# Mutations in a helical minibinder against a phosphoribosyltransferase

A tryptophan projecting from a helix was the landmark of this site on a phosphoribosyltransferase from the Terrabacteria group. Beside it ran a largely nonpolar surface, bordered by loops carrying arginines.

Target sequence: MRPVEAESWRYSVAVPATEKDHVSWEDLAAMVADLAEQVRGEYDVLLVITRGGLVPGGMLAYQLGIRNILVAAVEYYDEHGRPGPSPTFLQFPADPLLRGQRVLIVDEVWDSGTTIHAVTERVRQAGGLPTTAVLHYKPAHSSVPGEPDHHVVATDRWVVYPFKNGA

Starting binder, 72 residues: SNELWKRIAELLQKLDPDQAPRVFAAAFNALMAKAAGDERPLSEIYDEMKDEPETDASRMMRKLLEDFDEEQ

Structure prediction before any mutation:
């Protein structure tokens, strides 16, 4: 509805509705509740991957009563400091905060899976016990080994979230 | 309730990428303190938890929480 409604001149290239899934705030709340049910267990830390994971991770931690929320931010550079394939952790918890802890890693989507994979390996390197949870999993787009420990919906479509500037 | 999360999400979209996680963490910690029984307004708890040099981003979050407090 939205993509078609906006155009008032000649025509525009419309994005077919079937290429995008829209998540309402009500859908988001239901998906978070679904994840909370799935991840029943004891976790010491919820580690949010920014920025997409902030809102769903916060909602999940609040619902689970997890008070220890930490943040991971990853950017990708080449050897010259330009955008590239190498992950750099711009923000990540100090190892003692993770050592021996059951860490619930949260992001909104596992698309390529590269960021979640890097964060998971870094948690293991710190001596933590990682579990991964996402709202959407895109197995056909994944370029890393494994899959999320928990997901609500598997899809191959573009997802538009209410907490992001989507389109 | 979803209303506070909607407002927080709208604000986070307006913030620079490097500020959004910091401001969110402080707001989240205020929410958890409130849920644990702290009776102070959210904005007051937030002021204890925000990054020390106050940024424009932090002022915007404080205002958001003040507005929410006043509606309760």
């Amino acid at each position: 509805m939205r993509p078609v409604e906006a155009e008032s001149w000649r025509y525009s290239v419309a994005v077919p509705a079937t290429e995008k899934d829209h998540v309402s705030w009500e859908d988001l709340a239901a998906m978070v509740a679904d994840l909370a049910e799935q991840v029943r267990g004891e976790y010491d830390v919820l580690l949010v991957i920014t920025r997409g994971g902030l809102v769903p991770g916060g909602m999940l931690a609040y619902q689970l009563g997890i008070r220890n929320i930490l943040v991971a931010a990853v950017e990708y550079y080449d050897e010259h400091g330009r955008p590239g394939p190498s992950p750099t952790f711009l923000q990540f918890p100090a190892d003692p905060l993770l050592r021996g802890q059951r860490v619930l890693i949260v992001d909104e989507v596992w698309d390529s899976g590269t960021t979640i994979h890097a964060v998971t390996e870094r948690v293991r390197q710190a001596g933590g016990l990682p579990t991964t949870a996402v709202l959407h999993y895109k197995p056909a787009h994944s370029s890393v080994p494994g899959e999320p420990d928990h997901h609500v919906v598997a899809t191959d479509r573009w997802v538009v979230y209410p907490f992001k500037n989507g389109a | 309730s979803n209303e506070l999360w909607k407002r927080i999400a709208e604000l986070l979209q307006k913030l620079d990428p490097d500020q959004a996680p910091r401001v969110f963490a402080a707001a989240f910690n205020a929410l958890m303190a409130k849920a644990a029984g702290d009776e102070r307004p959210l904005s007051e708890i937030y002021d204890e938890m925000k990054d020390e040099p106050e940024t424009d981003a932090s002022r915007m979050m404080r205002k958001l929480l003040e507005d929410f407090d006043e509606e309760q």

Every structure and binding outcome here was predicted by computation, and none was measured experimentally.

In the starting model, the binder's first helix lay against target Trp25, Met59 and Phe163. Its second helix covered target Leu54, Ala61, Ile69 and Val71, and both helices met target Gly58 and Tyr62. The connecting loop passed target Arg51.

## Step 1: Phe28 to Arg

Changing binder Phe28 to Arg was predicted to be severely damaging. The ring had rested on target Gly58, Ala61 and Ile69, whereas the mutant could not be placed reliably. That nonpolar patch probably offered little compensation for burying a charge.

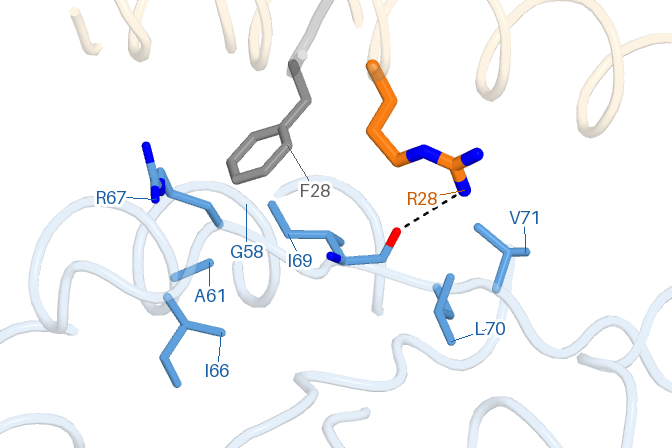
Phe28 to Arg, with the old side chain in gray, the new one in orange, and target residues including Gly58, Ala61 and Ile69 in blue. Throughout, dashed lines are the polar contacts of just the one model drawn; the text counts only contacts that most of the models share.

## Step 2: Leu15 to Tyr and Phe28 to Trp

With binder Leu15 changed to Tyr and Phe28 to Trp, predicted binding was weaker. Leu15 had only grazed target Arg51, while Phe28 sat within the interface. The indole may have been too large, but the variant's placement was uncertain and neither mutation was tested alone.

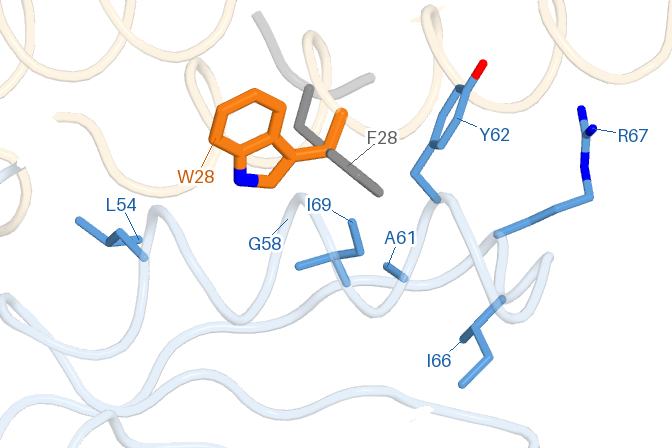
Phe28 to Trp, with target Gly58, Ala61, Tyr62 and Ile69.

## Step 3: Phe24 to Leu

Binder Phe24 to Leu came out behind in the prediction, leaving the starting design as the running best. Phenylalanine had leaned on target Leu54, and no dependable arrangement emerged with leucine. The smaller side chain presumably filled that space less well.

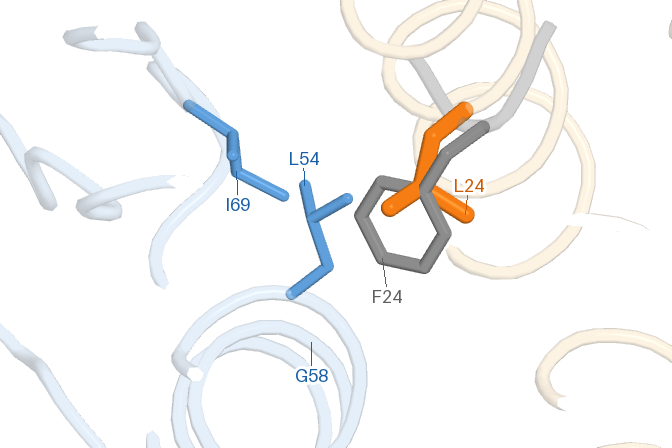
Phe24 to Leu beside target Leu54, Gly58 and Ile69.

## Step 4: Asn2 to Leu

Mutating binder Asn2 to Leu brought a large predicted gain and was carried forward. Asparagine had only brushed target Trp25, Ala29 and Met59, while leucine settled against the tryptophan, probably covering its ring better than a polar amide could. Elsewhere, binder Phe28 picked up target Arg67, and binder Gln13 stopped packing against target Phe163.

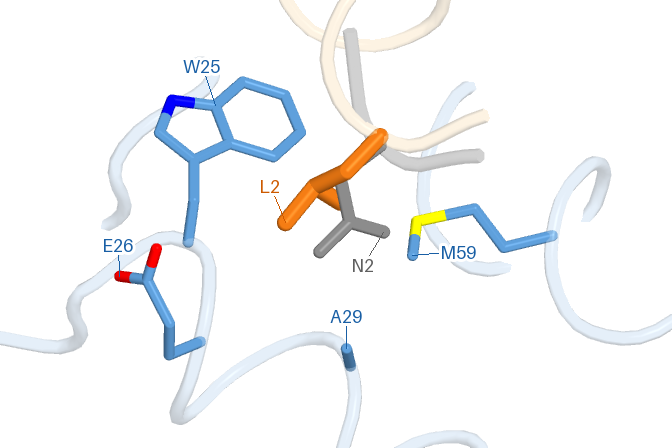
Asn2 to Leu, with target Trp25, Ala29 and Met59.

## Step 5: Lys6 to Glu

Binder Lys6 to Glu was predicted to be tolerated, with too little difference to be kept. Both side chains lay against target Trp25, suggesting that this contact relied on their hydrocarbon stems more than on their charge.

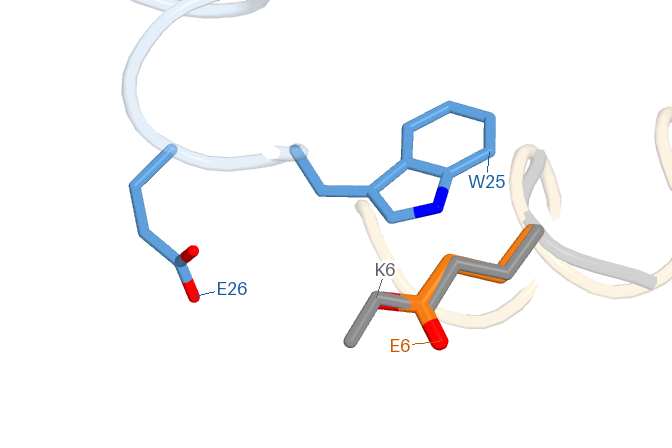
Lys6 to Glu near target Trp25 and Glu26.

## Step 6: Lys6 to Phe and Ala33 to Asp

Predicted affinity fell sharply when binder Lys6 went to Phe and Ala33 to Asp. Lys6 had contacted target Trp25, and Ala33 had just reached target Arg67. The variant had no trustworthy binding geometry, so the contacts could not explain the loss or assign it to either mutation.

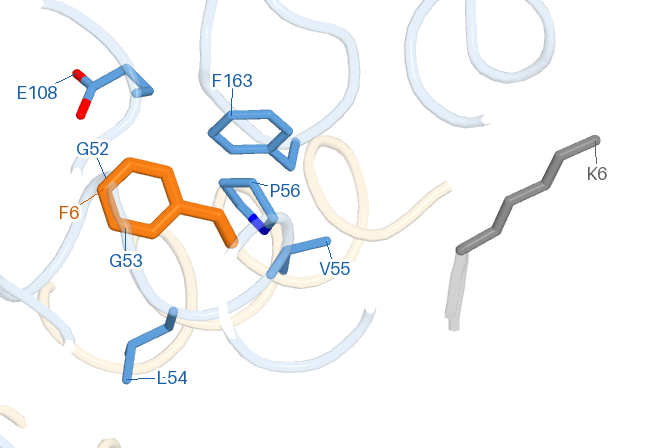
Lys6 to Phe, with the variant superposed on the earlier design's pose and target Leu54, Val55 and Phe163 drawn.

## Step 7: Leu2 to Met

Binder Leu2 to Met gave a predicted loss, so leucine stayed. Both residues met target Trp25, leaving no obvious cause in the contacts. Branched leucine may have fitted the ring more snugly than flexible methionine.

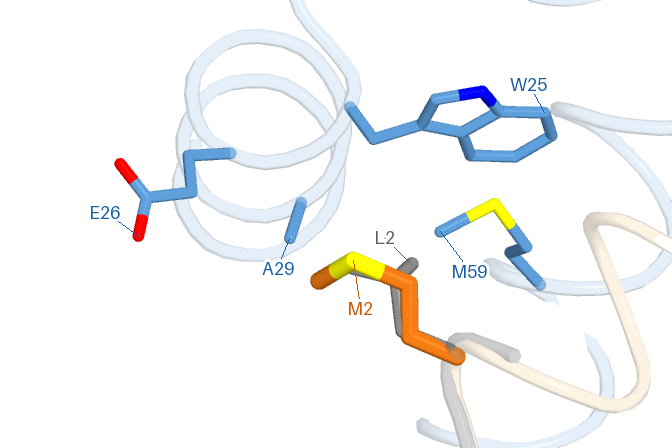
Leu2 to Met beside target Trp25, Ala29 and Met59.

## Step 8: Leu12 to Tyr

Changing binder Leu12 to Tyr made predicted binding much weaker. Tyrosine kept leucine's contact with target Leu54 and its backbone hydrogen bond to target Arg51, and added packing and hydrogen bonding with that arginine. Binder Phe28, however, lost target Arg67. The added contacts did not explain the result, though the larger, more polar side chain may have strained the fit.

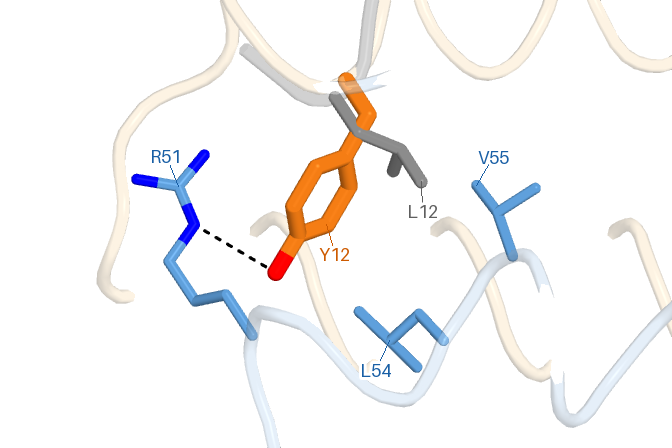
Leu12 to Tyr, with target Arg51, Leu54 and Val55.

## Step 9: Pro17 to Asp

Binder Pro17 to Asp was predicted to be advantageous and joined Leu2 in the running best. Proline had by then only skimmed target Arg51, whereas aspartate formed a salt bridge with it. That attraction apparently outweighed the nearby negative charge of target Glu75. Binder Trp5 also gained contact with target Tyr62, as did binder Ala20 with target Arg51.

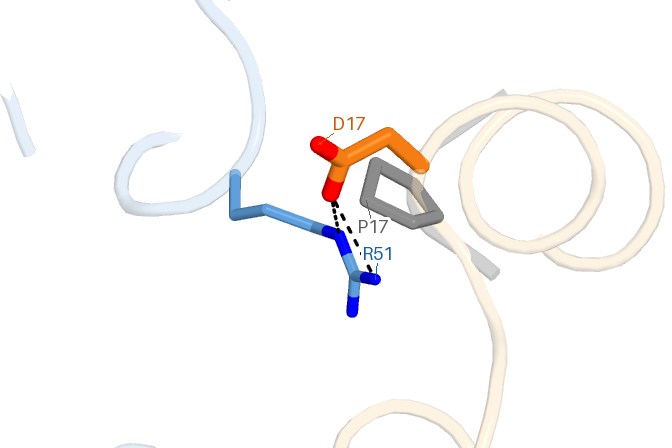
Pro17 to Asp next to target Arg51.

## Step 10: Ala25 to Leu and Ala36 to Glu

Predicted affinity rose with binder Ala25 changed to Leu and Ala36 to Glu, and both were kept. Ala25 had made no lasting contact, but leucine reached target Ile69 and Val71. Glutamate turned a marginal touch on target Arg67 into a salt bridge. Binder Pro21 gained target Leu54, while binder Met32 lost a backbone hydrogen bond to target Arg67. Each mutation suited its neighbors chemically, but their contributions could not be separated.

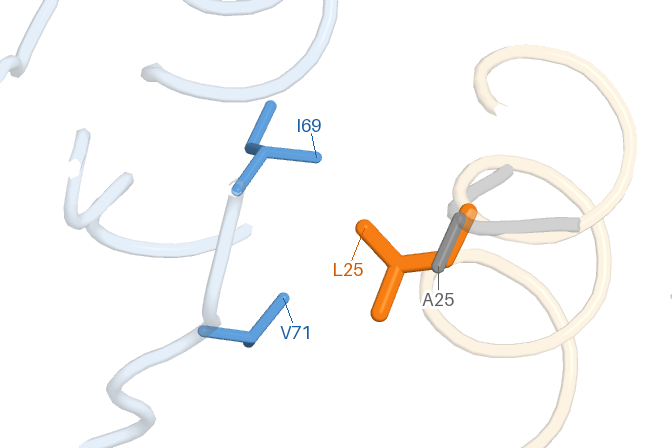
Ala25 to Leu, with target Ile69 and Val71.

## Step 11: Trp5 to Leu

Binder Trp5 to Leu came out far behind the running best in the prediction. The indole had spanned target Trp25, Gly58, Met59 and Tyr62. Leucine added target Val55 but gave up Gly58 and Tyr62, and binder Leu31 also lost that tyrosine. Breadth seemed to matter here as well as hydrophobicity.

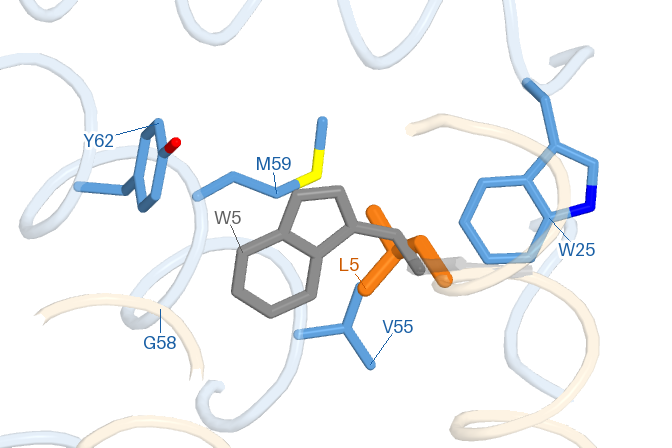
Trp5 to Leu among target Trp25, Val55, Gly58, Met59 and Tyr62.

## Step 12: Leu25 to Met

Mutating binder Leu25 to Met left predicted binding essentially unchanged, and leucine was retained. Both reached target Ile69 and Val71, so this patch appeared to accept either nonpolar shape.

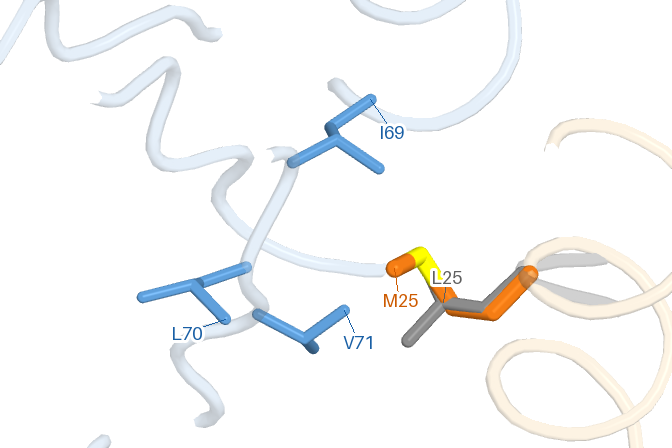
Leu25 to Met near target Ile69, Leu70 and Val71.

## Step 13: Ala9 to Leu and Leu15 to Gly

Together, binder Ala9 to Leu and Leu15 to Gly produced a large predicted loss. Leu9 kept alanine's contacts with target Trp25 and Phe163 and added Val55 and Pro162, while Gly15 lost the backbone hydrogen bond to target Arg51. Binder Asp17 gained packing against that arginine, but binder Gln13 and Pro21 slipped off target Lys164 and Leu54, respectively. Crowding at position 9, a looser loop, or both could have been responsible.

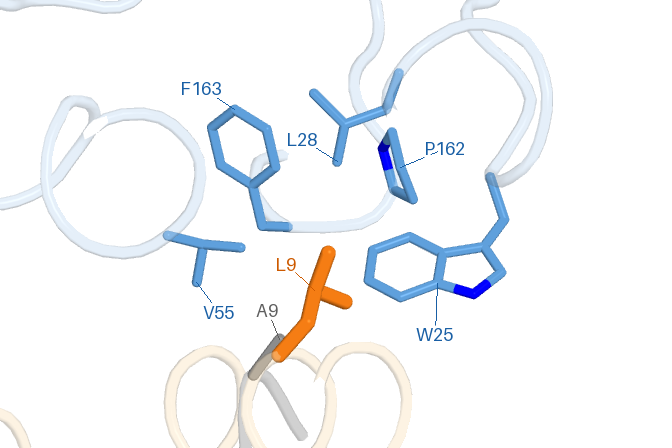
Ala9 to Leu, with target Trp25, Val55, Pro162 and Phe163.

## Step 14: Ala9 to Phe and Gln13 to Asp

Binder Ala9 to Phe with Gln13 to Asp was predicted to be strongly damaging. Phe9 still touched target Trp25 but traded target Phe163 for Leu54 and Val55. The shorter Asp13 lost glutamine's hydrogen bond to the backbone of target Phe163 and its packing against target Lys164. Excess bulk at position 9 was again plausible, as was the missing bond.

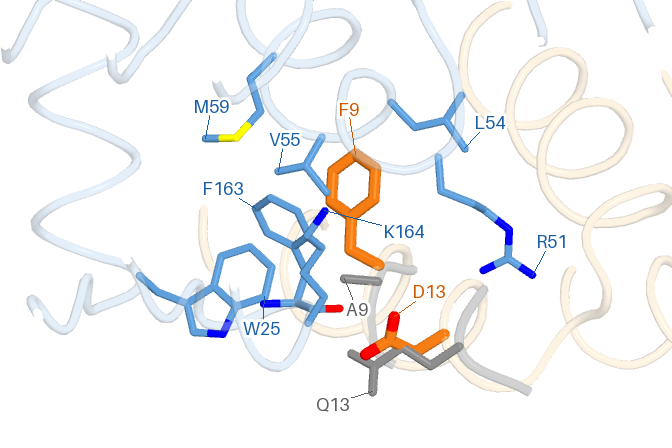
Ala9 to Phe and Gln13 to Asp, with target Trp25, Leu54, Val55, Phe163 and Lys164.

## Step 15: Asp17 to Met and Phe28 to Gly

Predicted binding was far weaker after binder Asp17 went to Met and Phe28 to Gly. Methionine could not keep the salt bridge to target Arg51, and glycine surrendered the ring's contacts with target Gly58, Ala61, Tyr62 and Ile69. Other packing shifted too, with binder Trp5 leaving target Tyr62. Either mutation could have been costly.

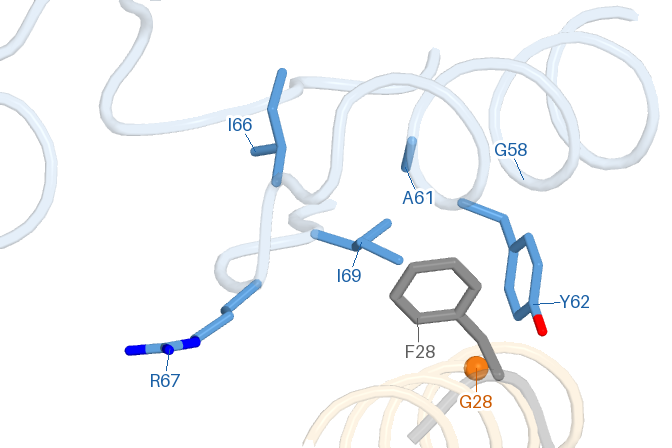
Phe28 to Gly beside target Gly58, Ala61, Tyr62 and Ile69.

## Step 16: Leu15 to Asp and Phe24 to Ser

Changing binder Leu15 to Asp and Phe24 to Ser sent predicted affinity steeply down. Leu15 had made a backbone hydrogen bond to target Arg51, and Phe24 had covered target Leu54 and Gly58. The variant's position was too uncertain to interpret. Removing the ring was a likely contributor, given step 3, although Asp15 may have added to the loss.

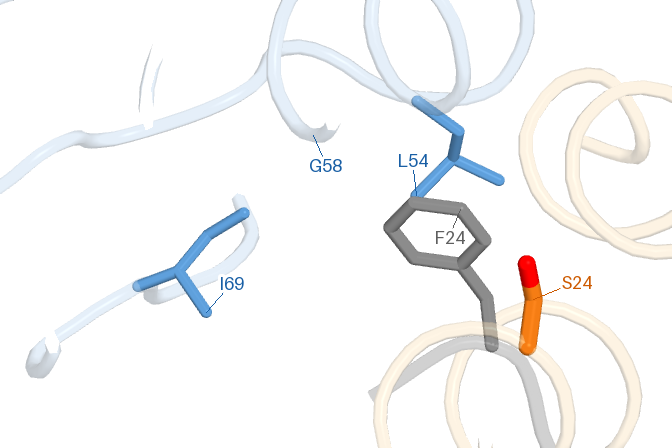
Phe24 to Ser, with the variant overlaid on the earlier design's pose near target Leu54, Gly58 and Ile69.

## Step 17: Leu15 to Ser and Asp17 to Trp

The pairing of binder Leu15 to Ser and Asp17 to Trp came out behind in the prediction. Both the backbone hydrogen bond and the salt bridge to target Arg51 disappeared, and the tryptophan found no consistent partner. Binder Pro21 also left target Leu54. The loop had probably lost its hold on the arginine.

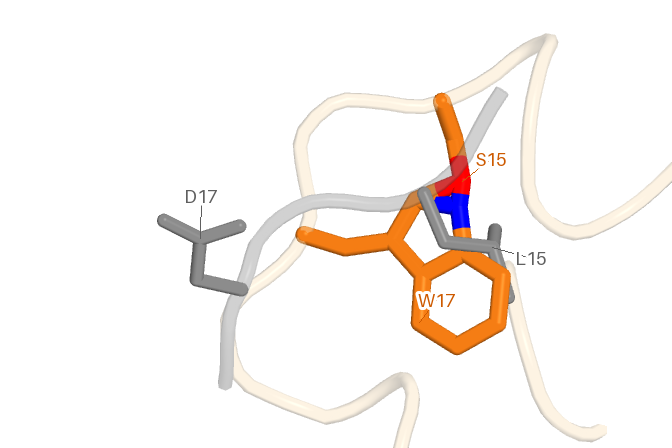
Asp17 to Trp and Leu15 to Ser, with the old binder overlaid on the new pose and no target residue near enough to draw.

## Step 18: Leu12 to Lys and Asp17 to Thr

Binder Leu12 to Lys with Asp17 to Thr caused a large predicted loss. Lys12 lay against target Arg51 and Leu54 without leucine's backbone hydrogen bond, and Thr17 made no salt bridge. Binder Leu15 and Ala20 lost their Arg51 contacts too, and binder Trp5 left target Tyr62. Adding a positive charge beside the arginine while removing its acidic partner was presumably unfavorable.

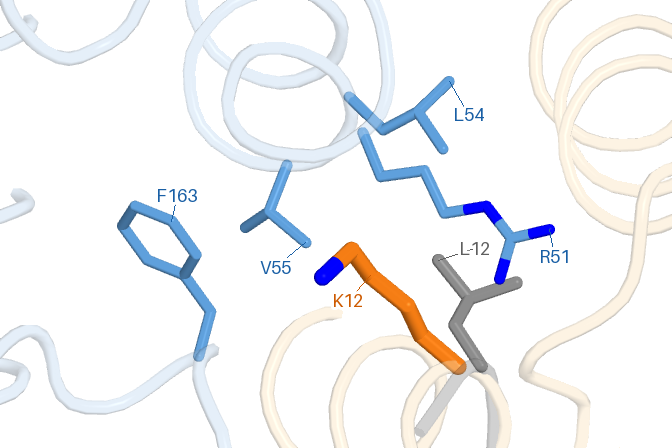
Leu12 to Lys, with target Arg51, Leu54, Val55 and Phe163.

## The final design: Leu2, Asp17, Leu25 and Glu36

The best design overall came from step 10 and carried Asn2 to Leu, Pro17 to Asp, Ala25 to Leu and Ala36 to Glu. Its predicted binding was far stronger than that of the start, and its interface was modelled with confidence.

Final sequence: SLELWKRIAELLQKLDDDQAPRVFLAAFNALMAKAEGDERPLSEIYDEMKDEPETDASRMMRKLLEDFDEEQ

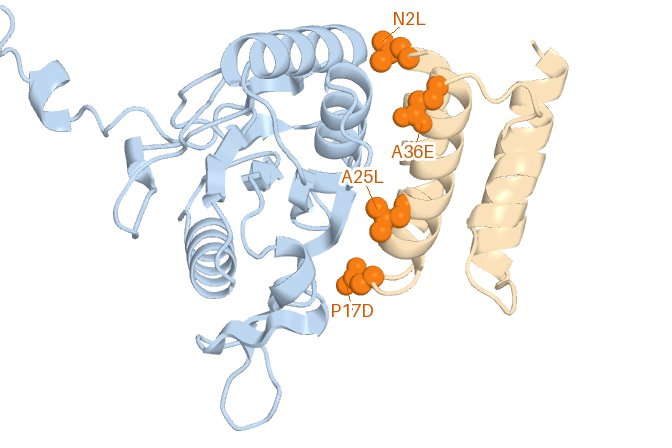
The final complex, with the target in pale blue, the binder in pale orange and side chains that differ from the start as orange spheres.

## What this target wanted from a binder

The predictions favored an aromatic core, with binder Trp5, Phe24 and Phe28 spread over the target helix from Leu54 to Tyr62. Leucine was an inadequate substitute at binder positions 5 and 24, as was arginine at 28. Against target Trp25, they preferred leucine at binder position 2 and accepted either lysine or glutamate at 6.

Around that core, they favored binder Asp17 facing target Arg51. They also favored, as a pair, binder Glu36 facing target Arg67 and Leu25 over target Ile69 and Val71, with methionine an equal alternative at 25.

The predictions argued against tyrosine at binder position 12, despite its extra contacts. Bulky residues at position 9, lysine at 12, and replacements for Gln13 or Leu15 also looked best avoided, though that evidence came only from paired mutations.